# Side-chain replacements in a minibinder against RNA polymerase subunit sigma-54

The binder covered a mostly helical surface of its target, a bacterial sequence designated RNA polymerase subunit sigma-54 and possibly representing a single domain. One target helix presented small alanines bordered by charged side chains, another presented a tyrosine between a glutamate and an arginine, and the target's N-terminal segment extended the site. Nothing was measured experimentally; all structures and binding outcomes are computational predictions.

Target sequence: MRIPLEVTFRHMEPSAAAEARIAEKVAKLEQFFSQLTRCHVIVEAPHEHNRQGKLFQVSIDLTVPGGELLVTRGHNHQSHAHEDLYVAIRDAFDAAKRRLEDYARQQRGDVKQHAQPQVGARVDELEPE

Starting binder, 83 residues: NYNFYYYVLSARYRYLLREIKIGAKEVAESYYKRMKKKYEKKGDKRKLRKIKIIKEKALYEINRARDSDEIDIILDKMFALID

Computed backbone of the complex, before any changes:
């Protein structure tokens, strides 16, 4: 099952290579966490008024059953622009995966804690019952 | 700002992987050129030969990669070895 994906490029022209890489990484996030319902990725090139103005920023907005998870990562090692964008995308998606892992764990654990855990109840894991 | 909306389909994955590989090879070449200039200024001929071999191996591995996760590993390895 595929989810809606939006990719926005700000202060730069769209990059076919970046778009393809982002799409593939989102597809893998969906395989990892099937309850993901929407994803919006914003790629922002450096601009003049930001104190991080030499920084590519990648923001990933993940829509899940409990709301939205937002991850932002940037990179500014004064490298060639291809390298900075590449690293920013990789770092943002690594963070997004960790955020989804934490969400899944909290969804199971926090629901038990906040809903007064039931003895013997098994949450929705892929384990046999 | 450019917005587009699409679904990732398995049949289109092969086209996506081609674009990903093109971009990854550009990143590898860009990093190599920057580090080549660094070691040329230092006059380190041994390092210059070594980093060229490392870059060529990375390009070869990128061509054979099956997804972007493998490519990320290849590039991270290249960055660490050339550093």
């Amino acid at each position: 099952m595929r989810i809606p994906l939006e990719v926005t490029f700000r202060h730069m022209e769209p990059s076919a290579a970046a778009e393809a890489r982002i799409a593939e990484k989102v597809a893998k996030l969906e395989q990892f966490f099937s309850q993901l319902t929407r994803c919006h990725v914003i790629v922002e090139a450096p601009h003049e008024h930001n104190r991080q103005g030499k920084l590519f920023q990648v923001s990933i907005d993940l829509t899940v059953p409990g709301g939205e998870l937002l991850v932002t990562r940037g990179h500014n090692h004064q490298s060639h622009a291809h390298e900075d964008l590449y690293v920013a995308i990789r770092d943002a998606f690594d963070a997004a995966k960790r955020r989804l892992e934490d969400y899944a764990r909290q969804q199971r654990g926090d629901v038990k804690q906040h809903a007064q855990p039931q003895v013997g109840a098994r949450v929705d894991e892929l384990e046999p019952e | 700002n450019y917005n587009f909306y699409y679904y990732v389909l398995s049949a289109r994955y092969r086209y996506l992987l081609r674009e990903i590989k093109i971009g990854a090879k550009e990143v590898a070449e860009s990093y190599y050129k920057r580090m080549k200039k660094k070691y040329e200024k230092k006059g380190d001929k041994r390092k210059l030969r070594k980093i060229k071999i490392i870059k060529e191996k990375a390009l070869y591995e990128i061509n054979r990669a099956r997804d972007s996760d493998e490519i990320d590993i290849i590039l991270d390895k290249m960055f660490a070895l050339i550093d």

In the starting model, binder helix 2 laid L16 and I20 against target A20, and V27 against target H82, E83 and Y86. Binder helix 4 supplied D69, D72 and D76, which formed salt bridges with a basic patch made of target R21, K25, K28 and R90. The binder's N-terminal residues made backbone hydrogen bonds with target L5, V7 and F9. A script chose the replacements, and each trial was built on and compared with the best design so far, called the current lead. Residues below belong to the binder unless marked as the target's.

Trial 1. Y5L, G23V and R34L were made together. Y5 in helix 1 had rested against target P4, while in helix 2 G23 had grazed target A17 and R34 had formed a salt bridge with target E83. The variant was a far poorer predicted binder and was discarded. It could not be placed reliably on the target. Loss of the charge pair and crowding where valine replaced glycine were both plausible causes, but neither could be separated from removal of the tyrosine ring.

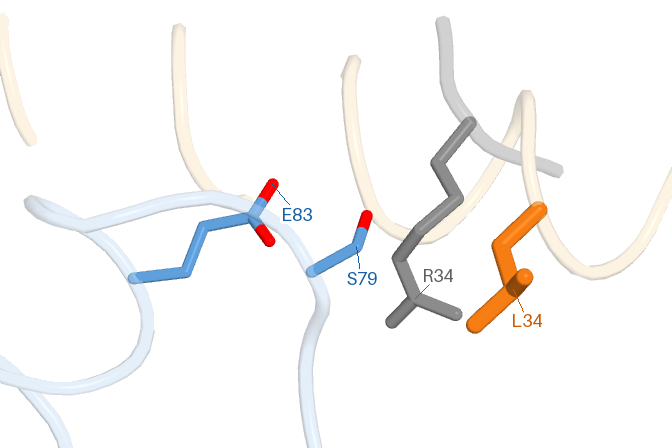
R34L is shown near target S79 and E83, with the old side chain in gray, the new one in orange and target residues in blue. Throughout, dashed lines are the polar contacts of just the one model drawn; the text counts only contacts that most of the models share.

Trial 2. K57R exchanged one basic residue for another in helix 3, where the lysine had made no lasting contact with the target. The replacement was predicted to be harmless but offered no gain, so the starting design remained the current lead. The arginine also stayed clear of the target, which probably explained the result. A backbone hydrogen bond between Y31 and target E83 disappeared without evident cost.

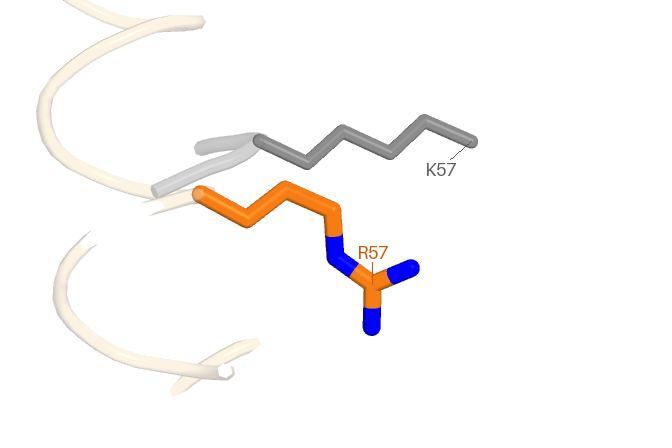
K57R is shown with no target residue near enough to be drawn.

Trial 3. Y5N was combined with E26A in helix 2 and D72R in helix 4. Y5 had contacted target P4, and E26 had only brushed target H82. D72 had formed salt bridges with target R21 and K25, hydrogen-bonded to target Y86 and leaned on target R90. The set was predicted to be very harmful and was dropped. No dependable bound arrangement emerged. An arginine facing three basic side chains suggested charge repulsion, although the other replacements may have contributed, and Y5 had also been removed in trial 1.

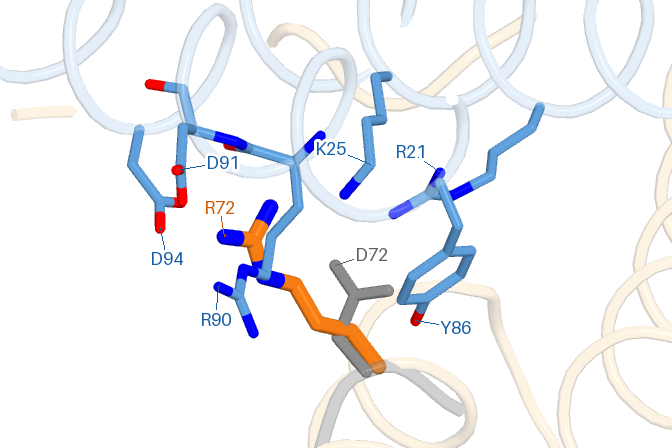
D72R is shown among target R21, K25, Y86 and R90, with the variant laid onto the earlier design's pose.

Trial 4. V8E put an acidic side chain into helix 1, where the valine had touched target A27. Predicted binding was essentially unchanged, and the current lead was retained. The glutamate found no steady partner, which suggested that the small hydrophobic contact it displaced had contributed little.

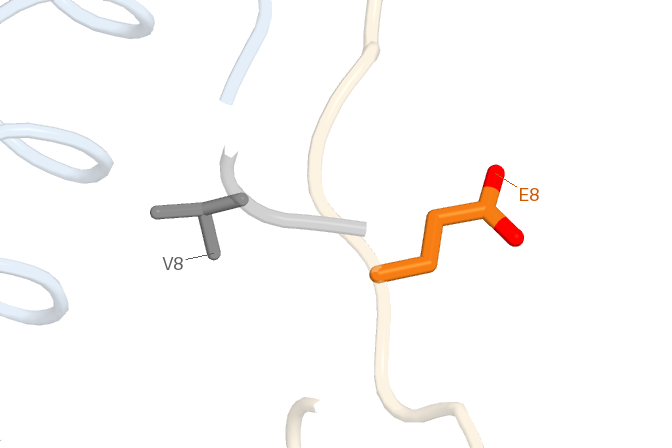
V8E is shown with the old binder laid onto the new pose and no target residue within drawing distance.

Trial 5. L75I altered the branching of a helix 4 side chain that had lain against target Y86. This replacement was predicted to be helpful, and the variant became the current lead. The isoleucine kept the contact with target Y86, and S30 in helix 2 gained a hydrogen bond to target E83. Branching closer to the backbone may have seated the helices better around the tyrosine, though the contacts at position 75 did not themselves explain the gain.

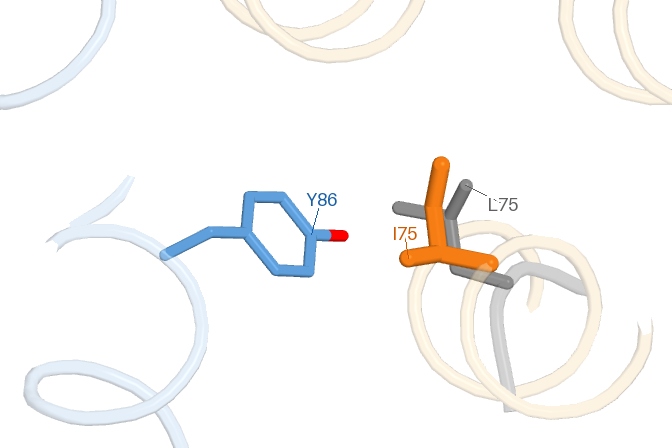
L75I is shown beside target Y86.

Trial 6. L16Y and I20A enlarged one helix 2 side chain and shortened its neighbour a turn away. L16 had covered target A20 and A23, and I20 had covered target A20, R21 and E24. The result was a much poorer predicted binder, which was not kept. Y16 retained both alanine contacts, but the new alanine reached only target R21. The binder shifted, bringing R34 to target H80 and S68 against target K25. A gap left by the isoleucine, or the extra bulk of tyrosine, probably spoiled the fit between the helices.

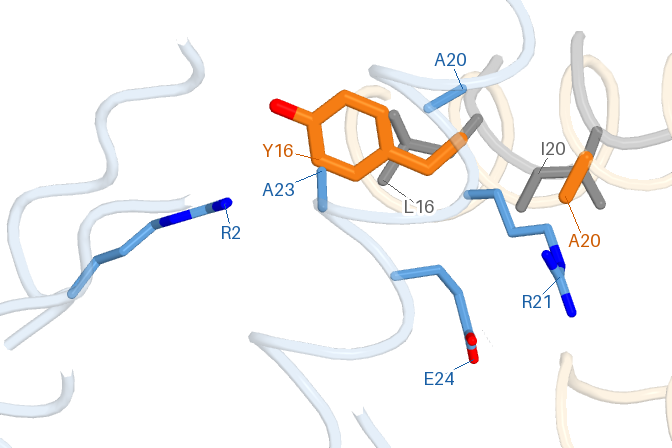
L16Y and I20A are shown with target R2, A20, R21, A23 and E24.

Trial 7. V27I and Y31S in helix 2 accompanied D69P in helix 4. V27 had sat against target H82, E83 and Y86; Y31 had met target E83 through packing and a backbone hydrogen bond; and D69 had paired with target K25 and K28. Together they were predicted to be strongly harmful, leaving the current lead in place. In a shifted pose, I27 no longer reached target E83, and S31 hydrogen-bonded to that glutamate while S30 ceased to. P69 touched target K28 but formed neither salt bridge. The lost charge pairs were a likely cause, though not an isolated one.

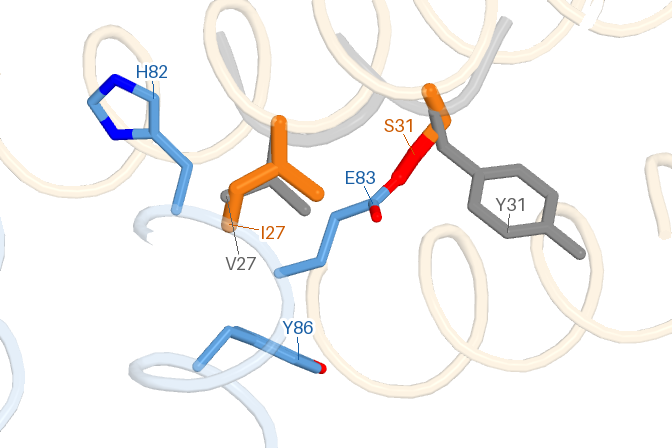
V27I and Y31S are shown with target H82, E83 and Y86.

Trial 8. Y2F removed a hydroxyl group from the N-terminal loop. Although Y2 had contacted target F9, E13 and P14 in the starting model, it had no steady partner in the current lead. The predicted effect was neutral, and the replacement was not adopted. The pose moved and R34 came against target H80, but F2 remained unengaged, consistent with the hydroxyl mattering little.

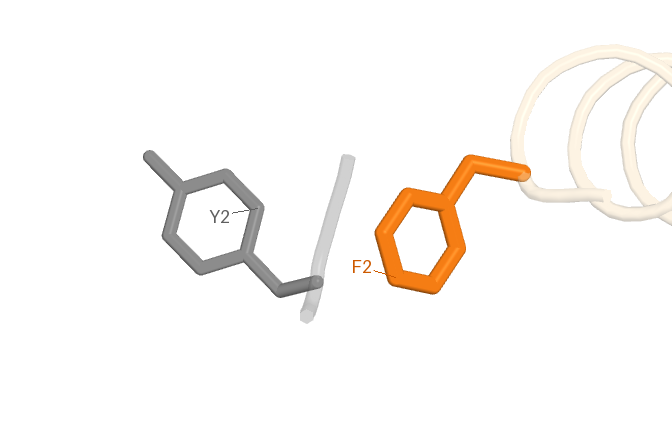
Y2F is shown with the old binder laid onto the new pose and no target residue close enough to appear.

Trial 9. L16F and I20A were combined with the reversion I75L. L16 had contacted target A20 and A23, I20 had spanned target A20, R21 and E24, and I75 had touched target Y86. A far poorer predicted binder resulted and was set aside. F16 added a contact with target E24 and L75 still met target Y86, but the alanine at position 20 again reached only target R21. The parallel with trial 6 pointed to I20A, although both trials also put a ring at position 16, and this one undid a favorable replacement.

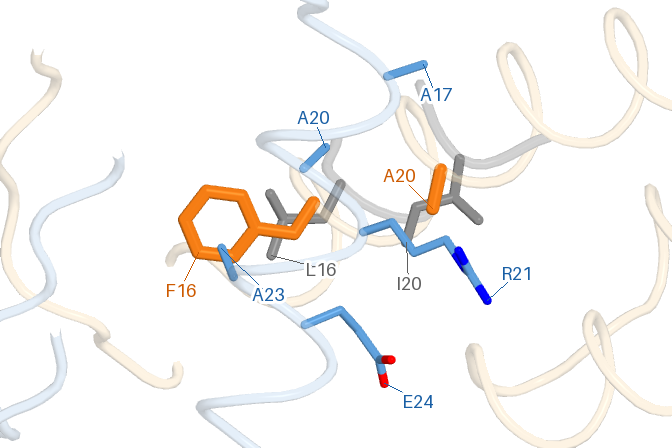
L16F and I20A are shown with target A17, A20, R21, A23 and E24.

Trial 10. Y13R and E26R placed two arginines on helix 2. Y13 had packed against and hydrogen-bonded to target E24, whereas E26 had made only glancing contact with target H82. The pair was predicted to be harmless, without displacing the current lead. R13 formed a salt bridge with target E24, and R26 settled against target H82. The charge pair apparently did about as much as the tyrosine contacts it replaced.

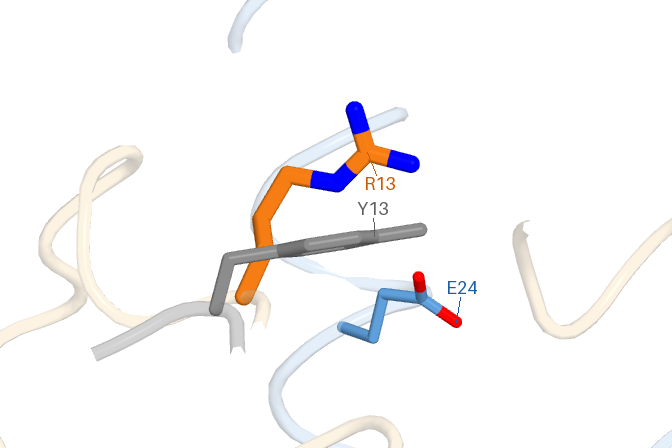
Y13R is shown beside target E24.

Trial 11. Y2F was tried again, now with L9K in helix 1 and E19Q in helix 2. Y2 had lacked a steady contact, L9 had grazed target M1, and E19 had rested on target A20. The variant was a better predicted binder and took over as the current lead. The new side chains touched little: F2 skimmed target M1 and R2, K9 had no stable partner, and Q19 skimmed target A16, A17 and A20. However, the pose shifted, and the unchanged F4 came to lie on target A27, K28 and Q31. The benefit may therefore have been indirect, and no single replacement could be credited.

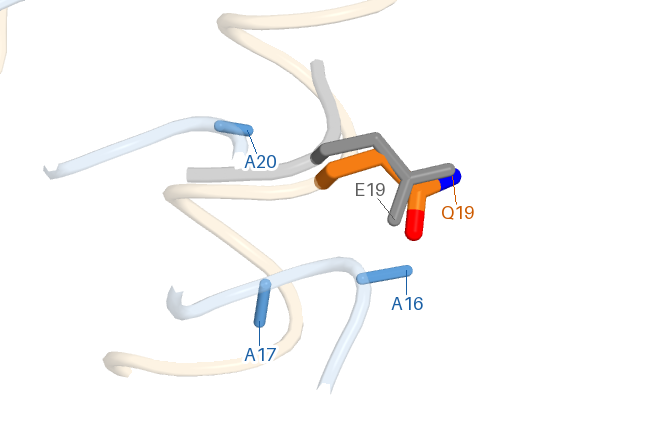
E19Q is shown with target A16, A17 and A20.

Trial 12. D76P replaced the helix 4 aspartate that had formed a salt bridge with target R90. It was predicted to be harmful and was not carried forward. The proline made only marginal contact with target Y86 and R90, and S30 lost its hydrogen bond to target E83. The missing charge pair probably mattered, and proline, which lacks a backbone amide hydrogen, may also have distorted the helix.

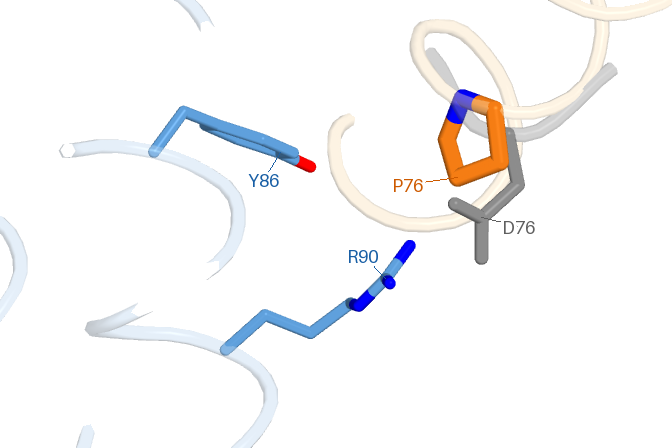
D76P is shown with target Y86 and R90.

Trial 13. V27L lengthened a helix 2 side chain that had contacted target H82, E83 and Y86. Alongside it, D72N neutralized the aspartate that had bridged target R21 and K25 and touched target Y86 and R90. Predictions marked the pair as very harmful, and the current lead stood. The modelling gave no trustworthy complex. An amide cannot form the aspartate's salt bridges, so the result agreed with trial 3 in suggesting a need for negative charge here, although crowding by leucine remained possible.

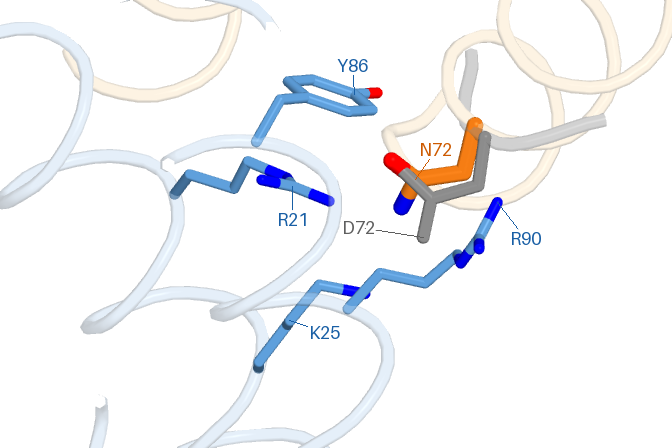
D72N is shown among target R21, K25, Y86 and R90, with the variant laid onto the earlier design's pose.

Trial 14. F4G removed the helix 1 ring that had lain on target A27, K28 and Q31, and D72E lengthened the acid that had engaged target R21, K25, Y86 and R90. This variant was a poorer predicted binder and was rejected. G4 made no steady contact. E72 kept both salt bridges but lost the hydrogen bond to target Y86 and the packing on target Y86 and R90. Nearby, D67 lost its salt bridge with target K28, and S68 its backbone hydrogen bond to target E24. Side-chain length may thus have mattered at position 72, but loss of the ring could also have explained the decline.

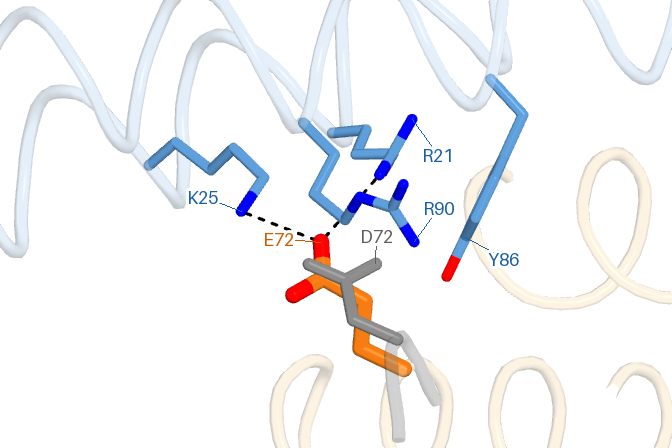
D72E is shown with target R21, K25, Y86 and R90.

Trial 15. Y31T put a small polar residue in helix 2, where the tyrosine had leaned on target E83. Predicted binding stayed about level, so the tyrosine was kept. T31 made backbone and side-chain hydrogen bonds to target E83, while S30 lost its own bond to that residue. The gains and losses appeared to cancel.

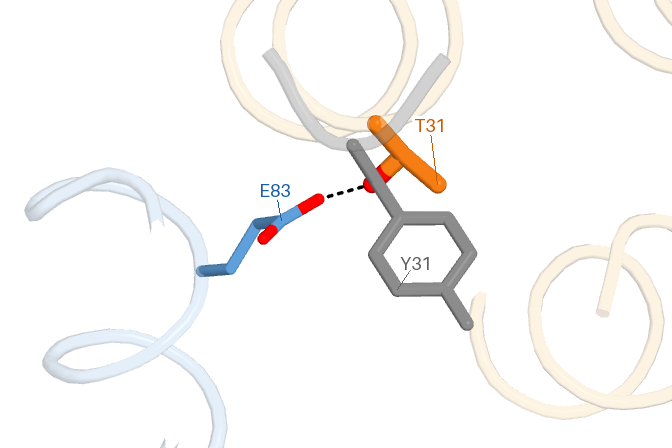
Y31T is shown beside target E83.

Trial 16. Y7F in helix 1 and K25R in helix 2 changed two binder residues that had no persistent target contact in the current lead. The combination was predicted to be helpful and was adopted. F7 packed against target A27, while binder R25 remained without a partner. F2 also gained contacts with target A27 and E30, and L16 with target A23. Removing the hydroxyl may have let the N-terminal rings gather around target A27, although a contribution from K25R could not be excluded.

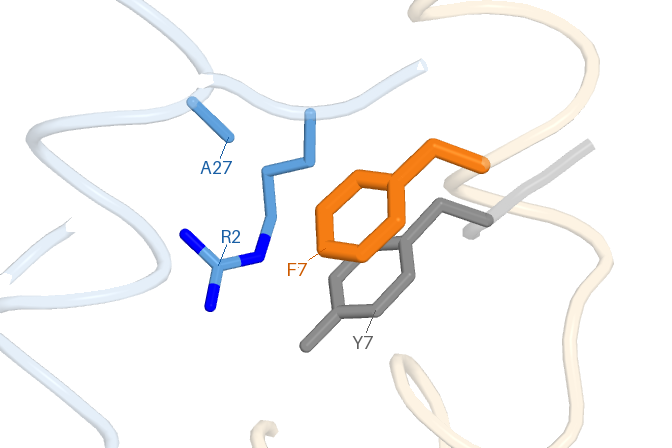
Y7F is shown with target R2 and A27.

The design from trial 16 was the best overall, carrying L75I from trial 5, Y2F, L9K and E19Q from trial 11, and Y7F and K25R. It was a far better predicted binder than the starting design, and its interface was modelled with confidence.

Final binder: NFNFYYFVKSARYRYLLRQIKIGAREVAESYYKRMKKKYEKKGDKRKLRKIKIIKEKALYEINRARDSDEIDIIIDKMFALID

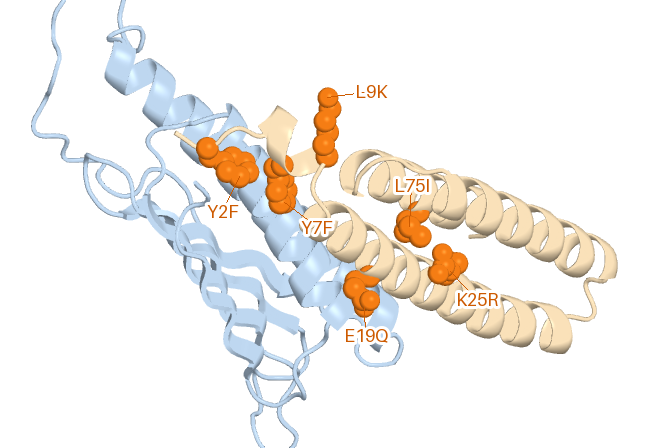
The whole final complex is shown with the target in pale blue, the binder in pale orange and the side chains that differ from the start as orange spheres.

Overall, the predictions favored acidic side chains at binder positions 67, 69, 72 and 76, facing target R21, K25, K28 and R90, with aspartate at 72 also bonding to target Y86. They favored aliphatic packing by L16 and I20 around target A20 and by V27 and I75 on target Y86, with isoleucine preferred to leucine at 75. The best model added phenylalanines at 2, 4 and 7 around target A27, and hydrogen bonds from S30, R34 and S68 to target E83, H80 and E24, respectively. Positions 8 and 57 tolerated the replacements tried, as did 13 and 26 for arginine and 31 for threonine. The predictions argued directly against proline at 76. With less certainty, because the replacements came in groups, they argued against reversing, neutralizing or lengthening D72, placing proline at 69, enlarging V27, stripping the ring from F4, combining Y5L with G23V and R34L, or pairing an aromatic residue at 16 with alanine at 20.